The target is tetratricopeptide repeat protein 9C.

Target sequence: MAEQTGAVDQCLLQASSFKSQGNKCYTEHRMRQAVSLYHKALLQLRSLDASLYSPLPGVGPTAVKLNSQQAEELKTLQADCYNNLAACLLQSQPPRYQRVYECSLQVLSLQPENVKALYRAGVSSYHLKDYTNAHHYLSQAASRAPKDGNIKRYVQLTDTALSTFREEEKQRYQGMFG

Starting minibinder sequence: SDDDDEDRAALRRLARRLIRVIRSGDSPRASPAIREFFRQMDESDESLQDFQEEIYEELFDALDR

A model of the two together, with the target as the first chain:
Amino acid sequence: MAEQTGAVDQCLLQASSFKSQGNKCYTEHRMRQAVSLYHKALLQLRSLDASLYSPLPGVGPTAVKLNSQQAEELKTLQADCYNNLAACLLQSQPPRYQRVYECSLQVLSLQPENVKALYRAGVSSYHLKDYTNAHHYLSQAASRAPKDGNIKRYVQLTDTALSTFREEEKQRYQGMFG
Amino acid sequence: SDDDDEDRAALRRLARRLIRVIRSGDSPRASPAIREFFRQMDESDESLQDFQEEIYEELFDALDR
Repeated sequence: MAEQTGAVDQCLLQASSFKSQGNKCYTEHRMRQAVSLYHKALLQLRSLDASLYSPLPGVGPTAVKLNSQQAEELKTLQADCYNNLAACLLQSQPPRYQRVYECSLQVLSLQPENVKALYRAGVSSYHLKDYTNAHHYLSQAASRAPKDGNIKRYVQLTDTALSTFREEEKQRYQGMFG
Repeated sequence: SDDDDEDRAALRRLARRLIRVIRSGDSPRASPAIREFFRQMDESDESLQDFQEEIYEELFDALDR
């Protein structure tokens, strides 16, 4: 009981430590090391995952039980780490757009209204040439931060790309029949 | 180098073992498996850094579904 609660808190502390180390590397422009440290934090947190919650709280032979405070801390750490990881991957050379998108979706599964995650999901979708998906996320980001210049710029880029894509698709279809 | 292929295969096997341990929900076995994984990744040659990112991607793809 006390040992199990202590093990959970130890895991959360270790993950928080990896996150802090990653943040330091990020500010020092050591992106590869920051990425590694955020992954370590997330992996540490995953050891509390999958079978952590019994369908009936306090019941389950393999379940590690989290109290409400621990569960909230877990969610916050996960969201922070995925968000920071996405930021690093977006600054990579070349940018890792598919990974940025996936990390941003993890943030949104935990914090559906997170503007940075909506923005990065949209930006990554745009560069992956999924303009419909980019529009979906960037519209939400714009609704929540309507004066953000970066969001405005990507909404405009996406609208232009959608118009161009639809026009090229229309011409290709007409050419096949014509 | 060609010896990197053996190092890559070893890291991939380690990651897949870790996935199985974490998915089993056995938290006591997960902690030492994670520590061993971190040790092996930290000791890997610098030439394998891009491969390490691939390993993390595969690992989280499996764990995040």

Every structure and outcome here comes from a computer model's prediction of the interface, and none has been confirmed by experiment.

## Mutant 1: D64I

What happens when Asp64, in the binder's third helix, becomes isoleucine?

Prediction: The mutant is less likely to bind, by the model. Asp64 forms a salt bridge with the target's Arg46, hydrogen bonds to its Tyr82 and rests against its Gln106. Isoleucine only grazes these three, and a hydrocarbon side chain probably cannot replace the polar interactions. The starting design remains the running best.

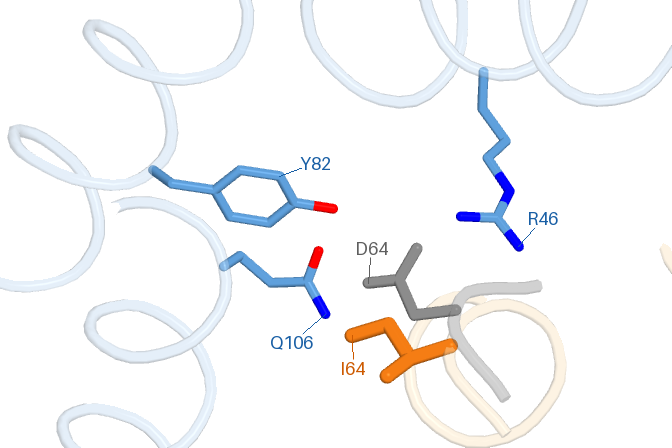
D64I beside target Arg46, Tyr82 and Gln106, with the old side chain in gray, the new one in orange and target residues in blue. These views use one predicted model apiece and draw its polar contacts as dashes; the text follows the consensus of the predictions, so the two can differ.

## Mutant 2: D64H

How does histidine, a polar residue, fare at the same binder position?

Prediction: D64H is predicted to be harmful. Histidine makes only glancing contact with target Arg46, Tyr82 and Gln106. Elsewhere, binder Ile34 leaves target Ser47, and binder Glu53 loses a salt bridge to target Arg32. Both replacements remove a negative charge beside Arg46, which suggests that polarity alone is not enough.

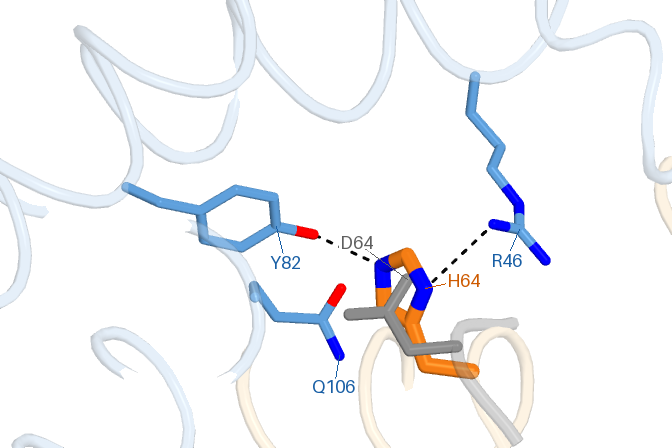
D64H with target Arg46, Tyr82 and Gln106.

## Mutant 3: Y56F

What follows from removing the hydroxyl of Tyr56, in the binder's third helix?

Prediction: By the model, this mutant is more likely to bind. Either ring lies against target His39, so that contact does not seem to need the hydroxyl. Binder Asp64 switches its hydrogen bond from target Tyr82 to Gln106, and binder Ile34 loosens against target Leu43 and Ser47. These shifts do not clearly explain the gain. Y56F is carried forward in the new running best.

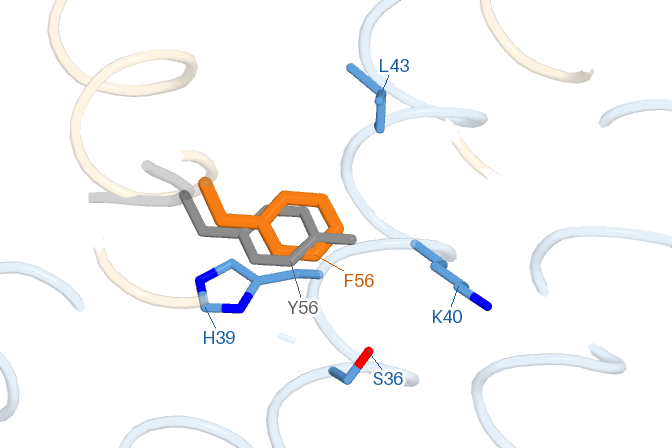
Y56F among target Ser36, His39, Lys40 and Leu43.

## Mutant 4: I34Q

With Y56F in place, what does glutamine do in place of Ile34, in the binder's second helix?

Prediction: The mutation is predicted to be very harmful. In the running best, Ile34 only brushes target Leu43, Gln44 and Ser47, whereas glutamine packs against Leu43 and hydrogen bonds to Gln44. Binder Asp64 loses its hydrogen bond to target Gln106, but the contacts hardly account for so large a drop. Partly burying an amide beside a leucine may be costly.

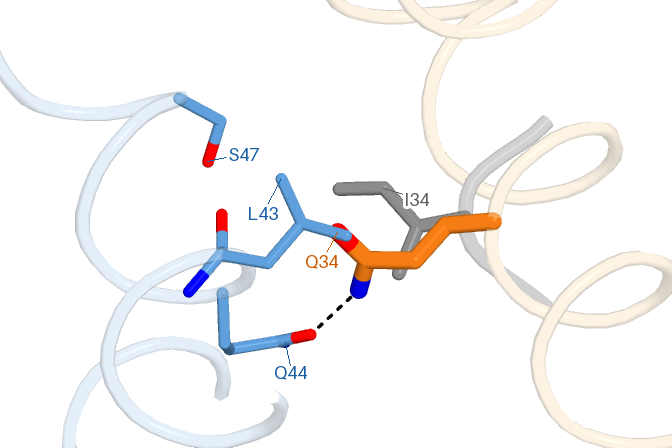
I34Q near target Leu43, Gln44 and Ser47.

## Mutant 5: E57M

Suppose Glu57, in the binder's third helix, becomes methionine. How does the design respond?

Prediction: It becomes less likely to bind, by the model. Glu57 forms salt bridges with target Arg96 and Arg99. Methionine still lies against Arg99 but pairs with neither charge, which is the likely cost. Binder Leu18 also parts from target Leu43, and binder Asp64 loses its hydrogen bond to target Gln106. Binder Asp61 no longer sits near the like charge of target Glu102, but that is apparently too little compensation.

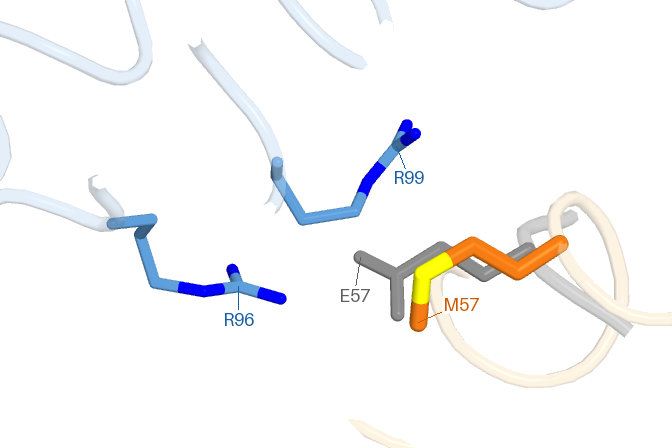
E57M beside target Arg96 and Arg99.

## Mutant 6: F60Y

What is the effect of adding a hydroxyl to Phe60, in the binder's third helix?

Prediction: The model finds F60Y harmful. Phe60 nestles against target His39, Leu42 and Leu43. Tyrosine keeps those contacts and adds hydrogen bonds to His39 and, through its backbone, to target Arg46. However, the binder shifts: its Glu53 gains target His39 and Arg99, while its Asp50 and Asp64 lose their bonds to target Arg32 and Gln106, respectively. Making room for the hydroxyl may cost more than the new bonds return.

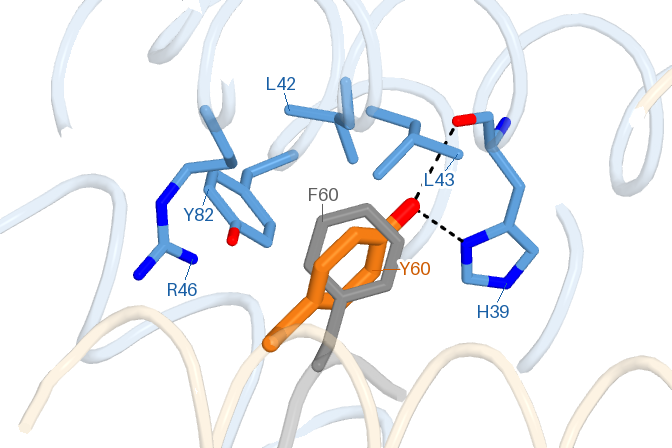
F60Y with target His39, Leu42, Leu43, Arg46 and Tyr82.

## Mutant 7: F60Q

What if binder Phe60 becomes glutamine instead?

Prediction: Binding is less likely, by the model. Glutamine leaves target His39, Leu42 and Leu43 to touch Tyr82 and hydrogen bond to Arg99. Binder Phe56 gains contact with target Lys40, and binder Asp61 pairs with Arg99. These additions seem unable to replace an aromatic ring covering two leucines.

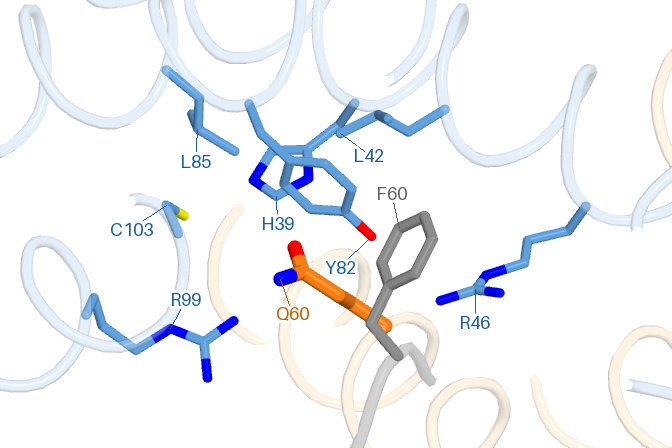
F60Q amid target residues including His39, Leu42, Tyr82 and Arg99.

## Mutant 8: F37Y

How does tyrosine compare with Phe37, in the binder's second helix?

Prediction: This mutation is predicted to be harmful. Both rings rest on target Leu43 and no other contact changes, so the contacts leave the result unexplained. One possibility is that the hydroxyl loses access to water without finding a partner.

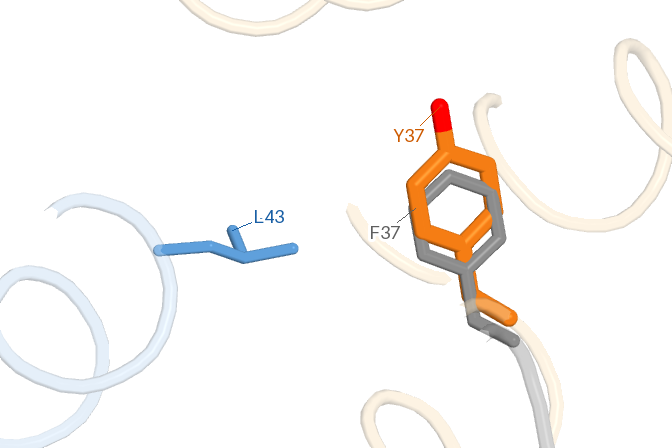
F37Y next to target Leu43.

## Mutant 9: E53D

What comes of shortening Glu53, in the binder's third helix, to aspartate?

Prediction: The model rates the mutant less likely to bind. In the running best, Glu53 lies against target Val35 and forms a salt bridge with target Arg96. Aspartate has the same charge but only skims target Val35 and His39, and it appears too short to reach the arginine. Binder Leu18 also loses contact with target Leu43.

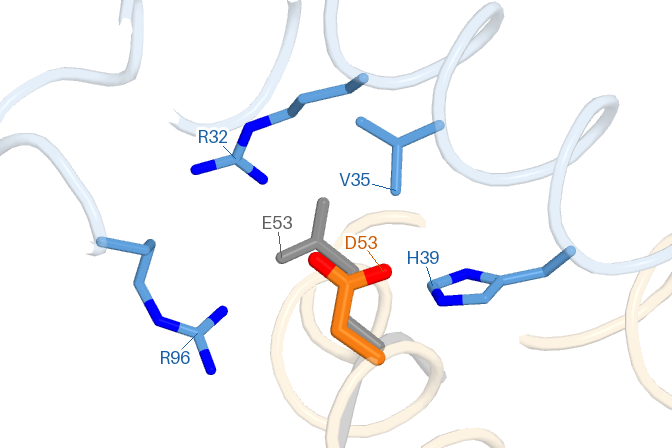
E53D with target Arg32, Val35, His39 and Arg96.

## Mutant 10: F60R

How does the design fare with arginine in place of binder Phe60?

Prediction: F60R is predicted to be harmful. Arginine gives up the ring's contacts with target His39, Leu42 and Leu43, leans on target Tyr82 and brings a positive charge close to target Arg99. The binder also loses Leu18's contact with Leu43 and Asp64's hydrogen bond to target Gln106. Lost nonpolar packing and charge repulsion probably both contribute.

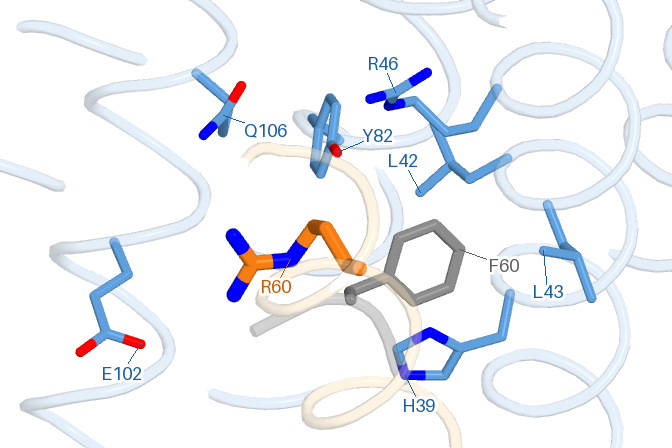
F60R amid target residues including His39, Leu42, Leu43 and Tyr82.

## Mutant 11: E53K

What happens when lysine reverses the charge of binder Glu53?

Prediction: The mutant is far less likely to bind, by the model. Packing against target Val35 disappears, and the salt bridge with target Arg96 gives way to two neighbouring positive charges. Binder Asp64 also moves its hydrogen bond from target Gln106 to Tyr82. Aspartate merely lost the bridge to Arg96, so added repulsion may explain why lysine does more damage.

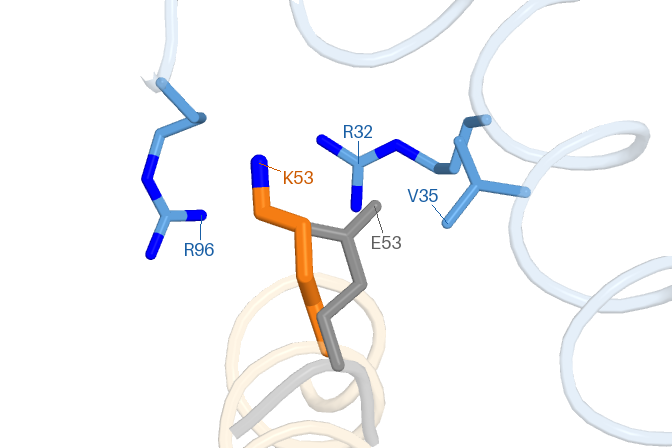
E53K near target Arg32, Val35 and Arg96.

## Mutant 12: L63W

What does tryptophan do in place of Leu63, near the end of the binder's third helix?

Prediction: It is predicted to be very harmful. Leu63 lies along target Arg46, and tryptophan keeps that contact while also reaching target Leu52. Nothing in these contacts explains the drop, although the bulky ring may be hard to accommodate here.

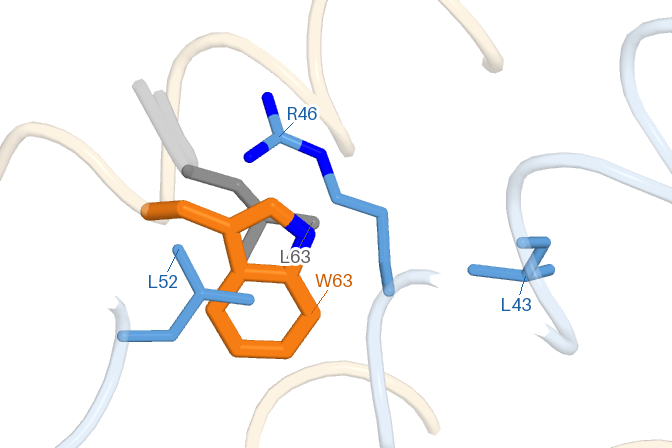
L63W beside target Leu43, Arg46 and Leu52.

## Mutant 13: F60V

How does valine, a smaller nonpolar residue, compare with binder Phe60?

Prediction: By the model, binding becomes far less likely. Valine touches target Leu42 but no longer covers His39 or Leu43, and a new contact between binder Phe56 and target Lys40 does not make up for it. Together with tyrosine, glutamine and arginine, this suggests that the site favors a side chain that is both large and wholly nonpolar. The running best still carries only Y56F.

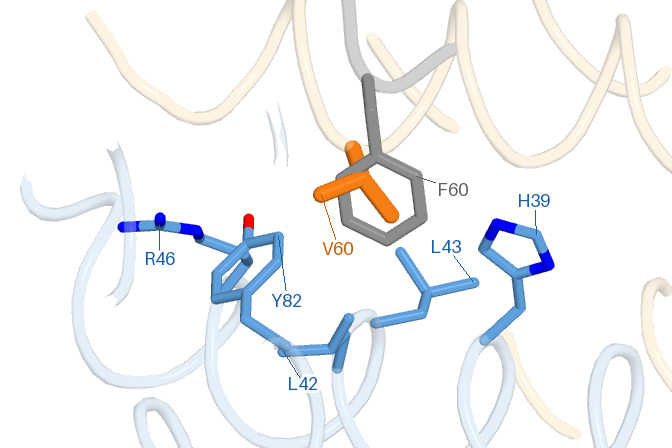
F60V with target His39, Leu42, Leu43, Arg46 and Tyr82.

## Mutant 14: I22F

What follows when Ile22, in the binder's first helix, becomes phenylalanine?

Prediction: The mutation is predicted to be helpful. Ile22 scarcely reaches target Leu43 and Arg46, whereas phenylalanine settles against both and against target Ser47. The longer ring probably fills space that isoleucine leaves open. Binder Phe56 also gains contact with target Lys40, while binder Leu18 comes away from Leu43. I22F joins Y56F in the running best.

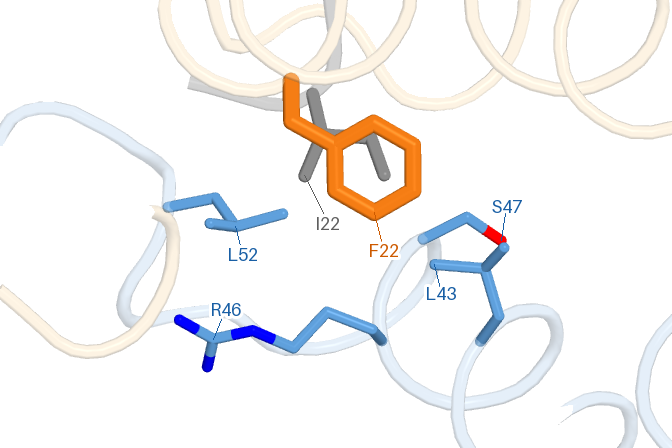
I22F among target Leu43, Arg46, Ser47 and Leu52.

## Mutant 15: I34T

With I22F and Y56F present, what is the effect of threonine in place of binder Ile34?

Prediction: This mutant is far less likely to bind, by the model. Ile34 now sits against target Leu43 and Gln44, but threonine holds no lasting contact with the target. Binder Pro28 and Arg29 pick up target Ser47 and Cys11, respectively, while binder Phe56 loses target Lys40. Glutamine added contacts here and threonine removes them, so their shared drawback may be polarity.

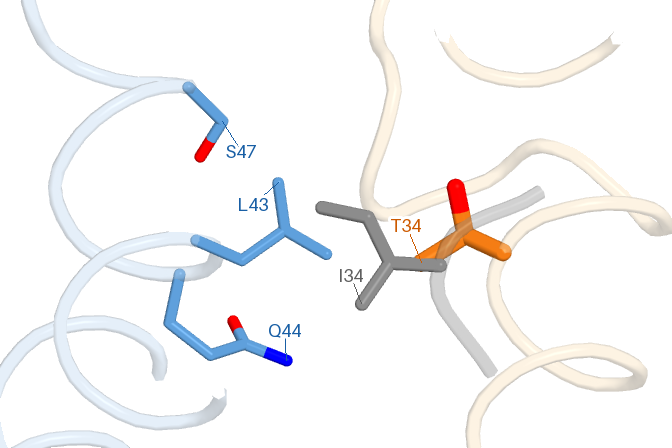
I34T near target Leu43, Gln44 and Ser47.

## Mutant 16: E57D

What comes of shortening binder Glu57 to aspartate?

Prediction: E57D is predicted to be harmless, with no clear benefit. Aspartate keeps the salt bridges to target Arg96 and Arg99 and still lies against Arg99. Binder Asp64 gains contacts with target Tyr82 and Gln106, while binder Glu53 and Phe56 lose target Val35 and Lys40, respectively. Set beside E57M, this suggests that charge matters more than length here. The running best keeps Glu57.

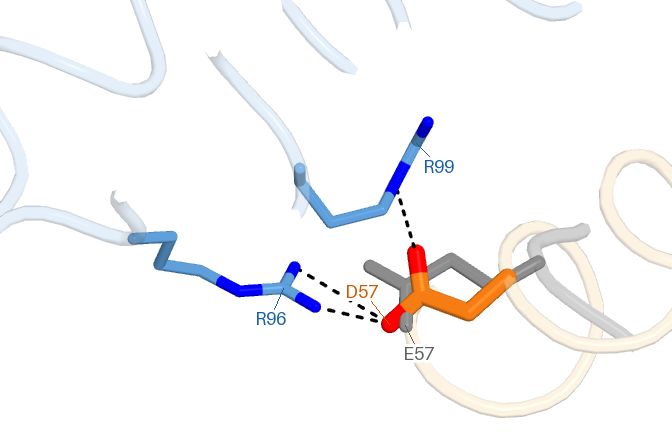
E57D beside target Arg96 and Arg99.

## What the predictions favor

The overall best design carries I22F and Y56F and is, by the model, far more likely to bind than the starting design. Its interface is predicted with confidence.

Final sequence: SDDDDEDRAALRRLARRLIRVFRSGDSPRASPAIREFFRQMDESDESLQDFQEEIFEELFDALDR

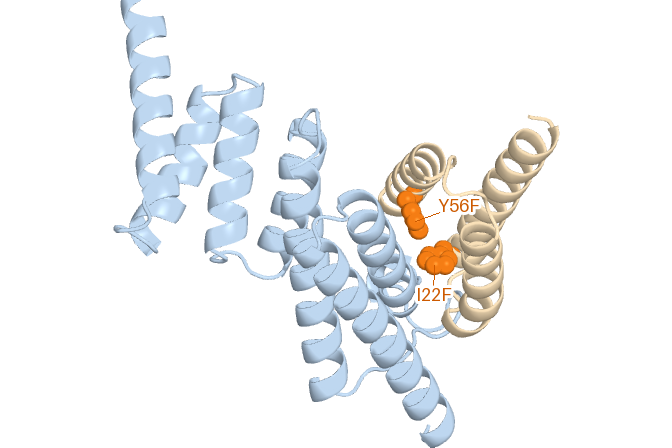
The final complex, with the target in pale blue, the binder in pale orange and the I22F and Y56F side chains as orange spheres.

The predictions favor a nonpolar core around target Leu43, supplied by binder Phe22, Ile34, Phe37, Phe38, Leu59 and Phe60, with binder Phe56 covering target His39 and Lys40. On the binder, phenylalanine is preferred to tyrosine at 37, 56 and 60, and to isoleucine at 22. Isoleucine at 34 and leucine at 63 outdo the alternatives tried.

Around that core, they favor acidic binder residues facing the target's positive charges: aspartate at 64 for Arg46, and either acid at 57 for Arg96 and Arg99. Glutamate is preferred at 53, although its salt bridge is absent from the final model. Binder Asp42 and Asp50 pair with target Lys40 and Arg32, but neither was varied.

The predictions argue against polar side chains at binder position 34, smaller or more polar ones at 60, tryptophan at 63, a shorter or positive side chain at 53, and removing the charge at 57 or 64. Extra contacts alone do not reliably improve predicted binding.